A binder at this site on L-dopachrome isomerase from Pleocyemata faced a mixed chemical problem. Nonpolar helical side chains lay beside loops rich in charged and polar groups, and covering the former risked stripping water from the latter with nothing offered in return.

Target sequence: MPILQITTNVPKEKVTPDVLTTLSKMIAEMLGKSEAYCMVHVVPDQLMTFGGTTEPCAVALFCSLGKLGVEENKSYAAKLYPYLETTLGIPSGRMYMSFRDMKTSEIGYKGTTFHEILGR

Starting minibinder, 72 residues: DPELPRMILRAELLAEMLRNNGAEFAARVFSRLASALLRSGDHRRFKALADRIGSLILDGSPADQEAWARRQ

A model of the two together, with the target as the first chain:
Amino acid sequence: MPILQITTNVPKEKVTPDVLTTLSKMIAEMLGKSEAYCMVHVVPDQLMTFGGTTEPCAVALFCSLGKLGVEENKSYAAKLYPYLETTLGIPSGRMYMSFRDMKTSEIGYKGTTFHEILGR
Amino acid sequence: DPELPRMILRAELLAEMLRNNGAEFAARVFSRLASALLRSGDHRRFKALADRIGSLILDGSPADQEAWARRQ
Repeated sequence: MPILQITTNVPKEKVTPDVLTTLSKMIAEMLGKSEAYCMVHVVPDQLMTFGGTTEPCAVALFCSLGKLGVEENKSYAAKLYPYLETTLGIPSGRMYMSFRDMKTSEIGYKGTTFHEILGR
Repeated sequence: DPELPRMILRAELLAEMLRNNGAEFAARVFSRLASALLRSGDHRRFKALADRIGSLILDGSPADQEAWARRQ
């Protein structure tokens, strides 16, 4: 159950279907999880500042059931930041990314939680 | 039994997750074992089996899931 949400002031015209599908494959691969359970959500055209200016910037949320940690998150950031800079024009110094290791009780799917499905 | 529909759903979702992980043999073995336990009313052993598979999915690799299946 990986989720990557990116909120940005970058125009929606720059967010092609390619960006969404590529990010989906990237997070599945880096987490070692099935892409069938990955969600990528990009919210463009937002009114935002970073450092008091309106140049391209973003805030991101990267959620997973496990597979997150001090070293793991450094590796994920090292892959995601260059890709987003190259494709969306967001400088690496103008995006914060939060990593959230979710409990199975906190994520619903198919009318229940992953806690019920997985047993813990 | 009112709990049976929830156990069937759980079994179906665990099998789906094994298949989506590429652990096709594990999915088939699990489905066979789970179905047998549910048909016989052995809900205690079903829960133990399902909990074991859940742990393999959460903590293990597809190779770990397939290895489990080969031992059955």

Every structure and effect on binding described here was computed, not measured.

In the starting model, the binder's first helix lay against target Y37, K110 and the stretch from F114 to L118, while its third helix met target L118 and R120. Residues below belong to the binder unless marked as the target's.

The first mutant combined N21M in helix 1 with F25R in helix 2. N21 had only grazed target S34, and F25 had no consistent partner. The mutant was predicted to engage the target more tightly than the starting design. M21 packed against target S34 and Y37 while R25 stayed free, although N20 lost its contacts with target S34 and A36, and M17 left target L118. A flexible nonpolar chain against the tyrosine ring may have helped, but neither substitution was tested alone. Both were carried forward.

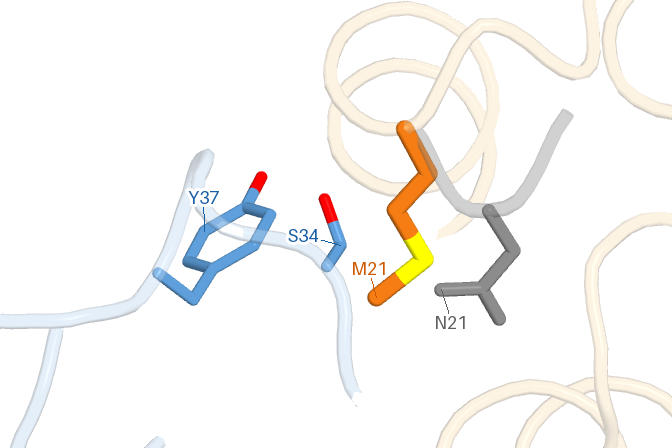
N21M beside target S34 and Y37, with the old side chain gray, the new one orange and target residues blue. These views use one predicted model apiece and draw its polar contacts as dashes; a bond that most other predictions lack is treated as absent in the text.

Next came R10H in helix 1 and I57L in helix 3. R10 had hydrogen-bonded to the backbone of target E116 and I117 and rested on I117, while I57 had touched target L118. Predicted affinity fell far below that of the best design so far, and no reliable bound arrangement emerged. Histidine probably lacked arginine's reach, though the altered branching at 57 could also have mattered.

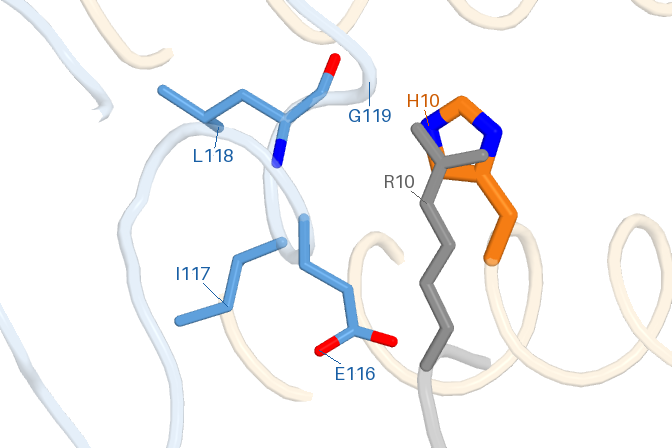
R10H with target E116, I117, L118 and G119.

L9R changed a helix 1 leucine that had no lasting contact with the target. The modelled result was an improvement in binding. R9 merely brushed target K110, a residue of like charge, so the contacts did not explain the gain. L9R joined N21M and F25R in the best design so far.

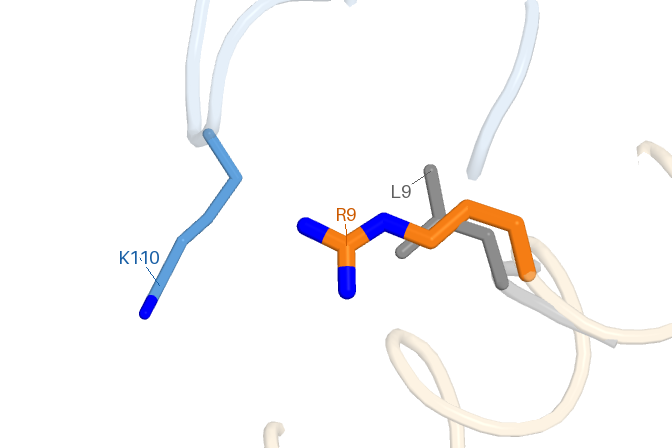
L9R near target K110.

M21E was paired with P62R in helix 4. M21 had rested on target S34 and Y37, whereas P62 had no regular partner. The computed consequence for complex formation was a loss. E21 only skimmed those two residues, suggesting that a carboxylate, which prefers water, was a poor replacement for methionine's packing surface. R62 found no steady contact.

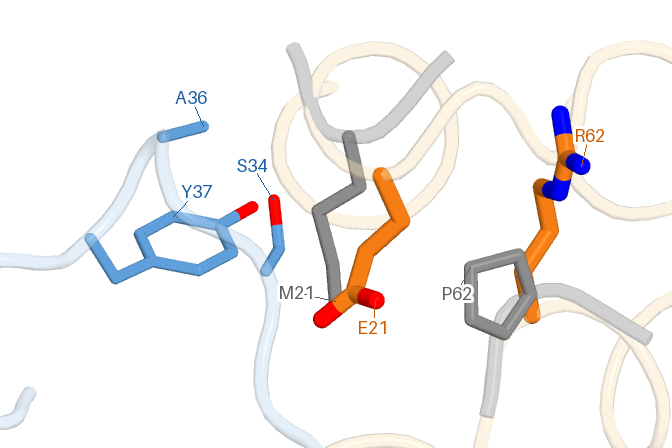
M21E and P62R, with target S34, A36 and Y37.

L14W in helix 1 came with L58E in helix 3. L14 had packed against target I117, and L58 against target L65 and L118, with a backbone hydrogen bond to target K33. The pair greatly weakened predicted binding, and the binder could not be placed with confidence. Crowding by tryptophan and a charge among leucines were both plausible causes.

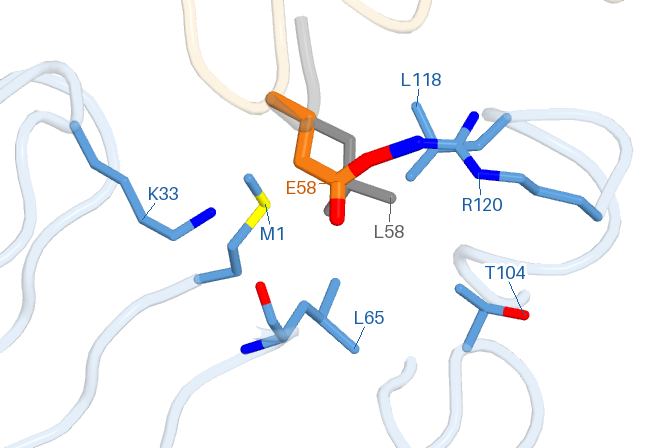
L58E among target K33, L65, L118 and R120.

R10L and L14A shortened two side chains that had lain against target I117, with R10 by now bonding to the backbone of target E116, I117 and L118. Under these substitutions, expected affinity went down sharply. L10 touched target E116 without those hydrogen bonds, and A14 lost steady contact. New links from R9 to target E116 and from M17 to target Y37 did not compensate, probably because both the polar and nonpolar holds around target I117 were gone.

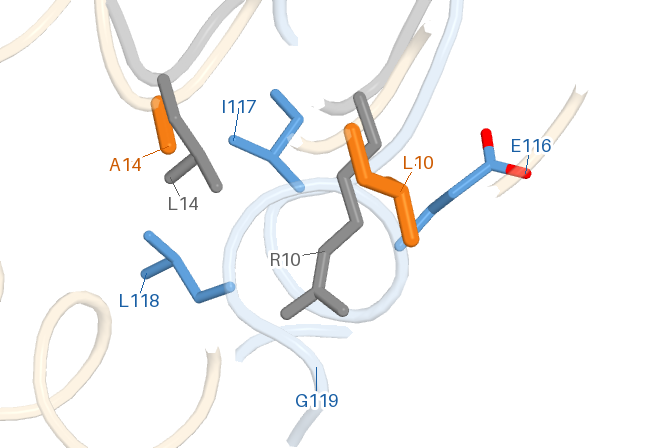
R10L and L14A facing target E116 through G119.

M21F and L58F put aromatic rings where methionine had met target S34 and Y37 and leucine had met target K33, L65 and L118. This binder was predicted to hold the target less tightly than the best design so far. F21 kept its partners and added target K33, while F58 lay against target L65, T104 and R120, leaving L118. Hydrogen bonds from S55 to target R120 and from R10 to target L118 disappeared, so the added bulk may have displaced useful interactions.

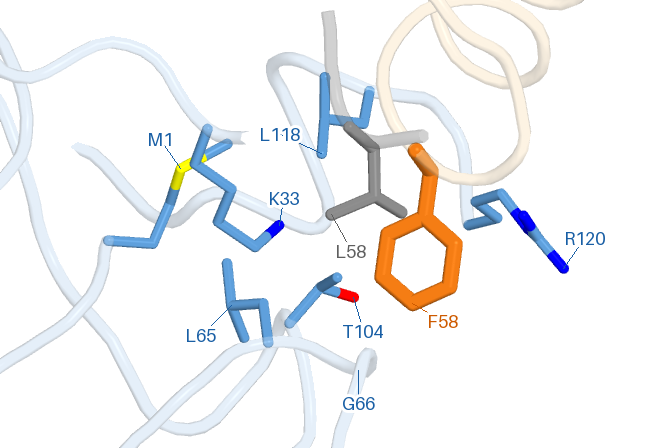
L58F with target K33, L65, T104, L118 and R120.

M21N and R25Q replaced the methionine lying on target S34 and Y37 and an arginine with no steady partner. Computed affinity decreased relative to the best design so far. N21 touched and hydrogen-bonded to target S34 but no longer covered target Y37. This suggested that the ring contact was worth more than the polar bond, although position 25 had again changed alongside it.

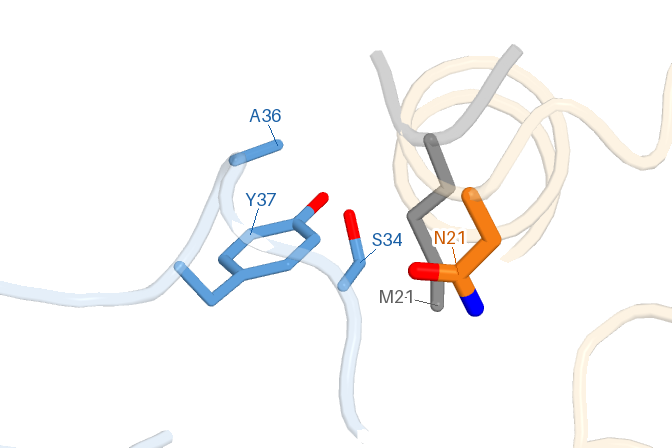
M21N beside target S34, A36 and Y37.

R9L and M21D altered an arginine that had grazed target K110 and the methionine on target S34 and Y37. The predicted result was a large loss of binding. L9 still grazed target K110, D21 scarcely reached target S34, and the hydrogen bonds from R10 to target L118 and from L58 to target K33 were lost. Undoing a helpful substitution probably compounded the cost of a short, charged residue at a packing position.

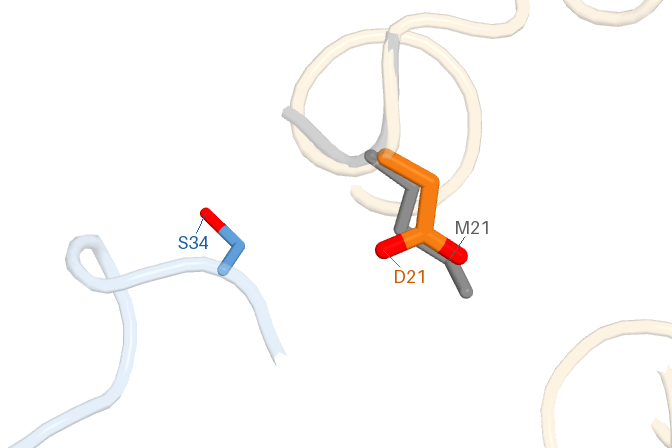
M21D near target S34, with the old binder laid onto the new pose.

H43R changed a helix 3 residue with no persistent target contact. In the model, it made essentially no difference to complex formation. R43 likewise found no partner, as would be expected away from the interface, and the substitution was not kept.

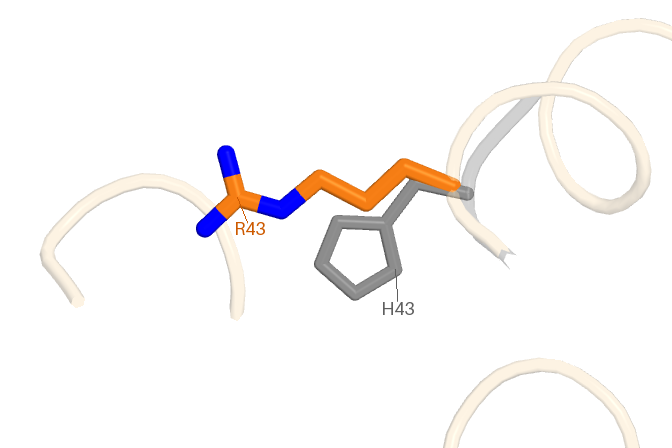
H43R, with no target residue close enough to be drawn.

L14Y exchanged the leucine against target I117 for a larger aromatic residue. It severely weakened predicted binding. Y14 still packed there and even hydrogen-bonded to that residue's backbone, while D59 gained contacts with target K33 and K67. However, R10 lost its bonds to target E116 and I117, and M17 left target F114. Tyrosine seemed to have made its own bond at the expense of its neighbours' fit.

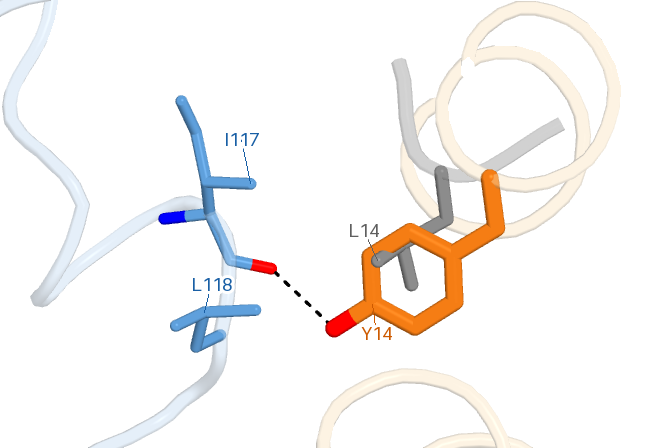
L14Y with target I117 and L118.

N20P replaced a helix 1 asparagine that had both packed against and hydrogen-bonded to target Y37. Under this substitution, modelled affinity dropped steeply. P20 made only glancing contact with target S34, A36 and Y37. Proline's side chain cannot hydrogen-bond, and its lack of a backbone amide hydrogen may also have disturbed the helix.

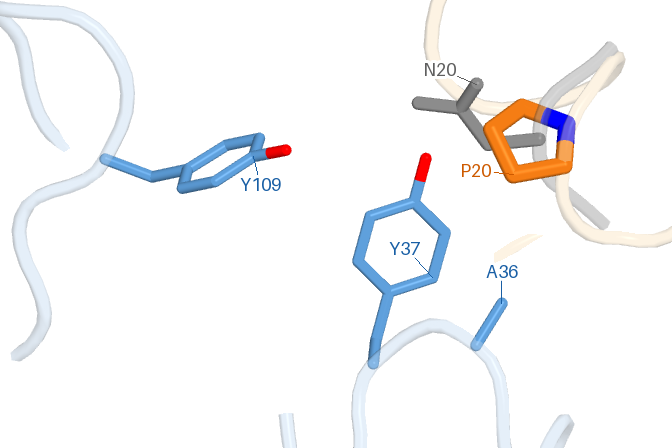
N20P near target A36, Y37 and Y109.

L14D and M21Q introduced polar groups where leucine had met target I117 and methionine had met target S34 and Y37. The mutant was predicted to engage far less tightly than the best design so far, and it yielded no dependable complex to inspect. Placing aspartate against isoleucine was a likely penalty, though glutamine's share could not be separated.

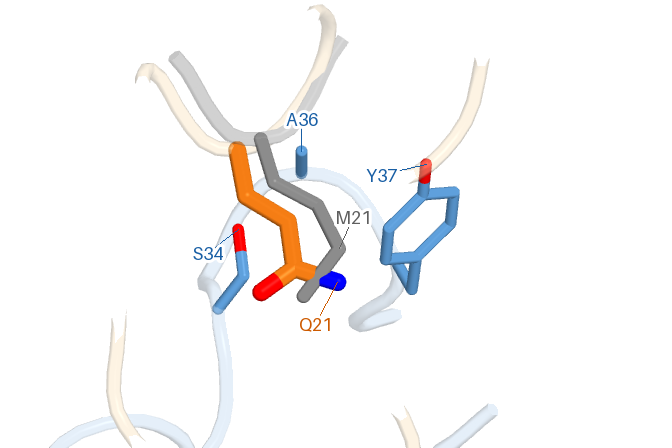
M21Q beside target S34, A36 and Y37.

R6H and N20L both lay in helix 1, where R6 had only brushed target E116 and N20 had bonded to target Y37. Computed affinity decreased greatly. H6 remained marginal, while L20 packed against target A36 and Y37 without the hydrogen bond. Nonpolar contact apparently could not replace asparagine's amide, although losing the positive charge at 6 may have contributed.

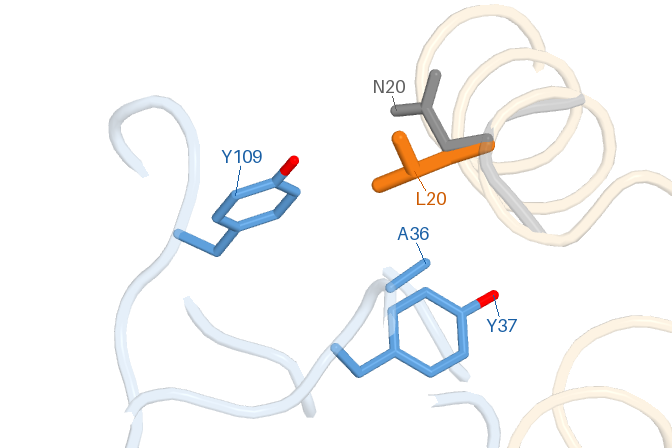
N20L with target A36, Y37 and Y109.

M17I in helix 1 accompanied L58D. M17 had spanned target Y37 and F114, and L58 had contacted target K33, L65 and L118. The expected result was a major loss of binding. I17 reached only target Y37. D58 kept target L118 and formed a salt bridge with target R120, but gave up its other partners, and S55 lost its bond to that arginine. The new ion pair probably could not repay the lost packing.

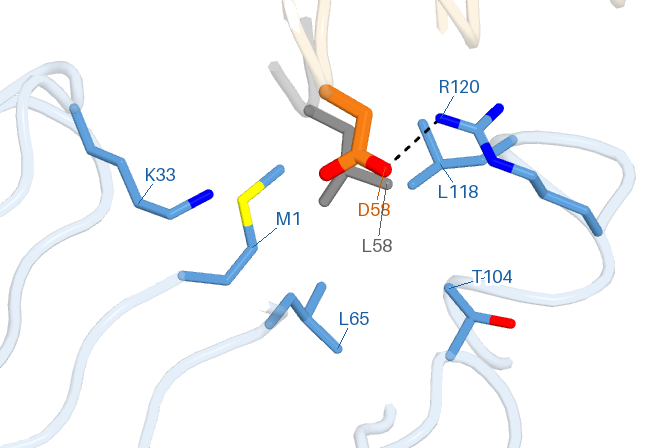
L58D among target K33, L65, L118 and R120.

N20W and L58F enlarged the asparagine bonded to target Y37 and the leucine lying on target L65 and L118. The predicted consequence for complex formation was a large loss. W20 spread over target A36, Y37 and Y109 and made a backbone hydrogen bond to target S34, but lacked the bond to Y37. F58 again left target L118, and S55 again lost target R120. Since the earlier mutant carrying L58F had suffered less, tryptophan may have added a penalty of its own.

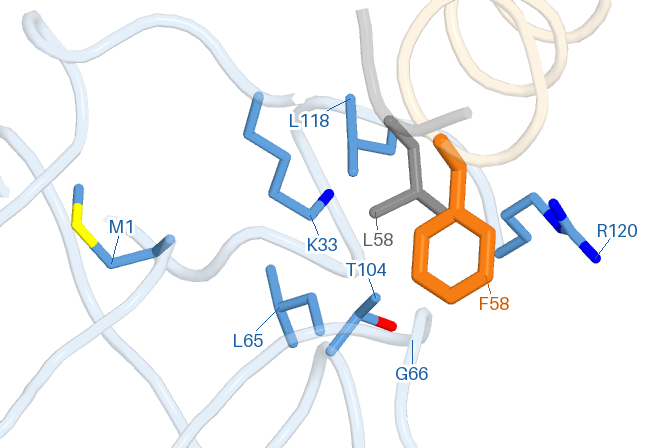
L58F surrounded by target K33, L65, T104, L118 and R120.

The best design overall carried L9R, N21M and F25R. Its interface was modelled with confidence, and it was predicted to bind far better than the starting design.

Final sequence: DPELPRMIRRAELLAEMLRNMGAERAARVFSRLASALLRSGDHRRFKALADRIGSLILDGSPADQEAWARRQ

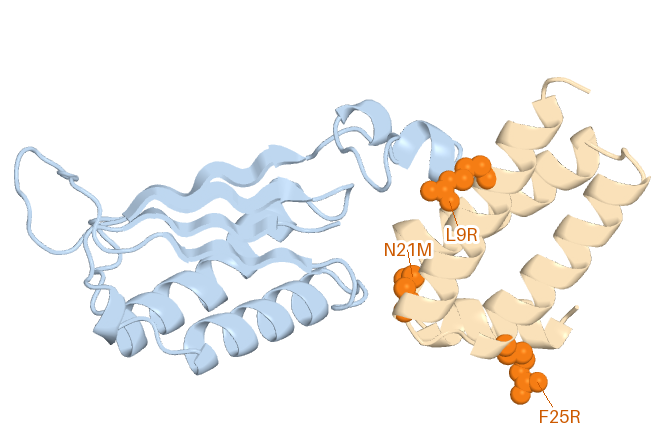
The whole final complex, with the target pale blue, the binder pale orange and side chains that differ from the start shown as orange spheres.

The predictions favored a binder that gripped the region around target I117 with an arginine at 10, long enough to bond to the backbone, and leucines at 13 and 14. Around target Y37 they favored a hydrogen-bonding asparagine at 20 and flexible methionines at 17 and 21, with M17 also reaching target F114. On helix 3, aliphatic I57 and L58 covered target L118, with L58 extending to target L65. Polar contacts, never varied directly, completed the interface: E16 with target K110, and S55 and D59 with target R120. Arginine was preferred to leucine at 9, for reasons the contacts left unclear.

Although much of the evidence came from paired substitutions, the predictions argued against shorter residues at 10, aromatic or very small residues at 14, proline or large nonpolar residues at 20, acids at 14, 21 or 58, and phenylalanine at 58. They favored preserving close nonpolar fit and existing hydrogen bonds over adding new contacts at their expense.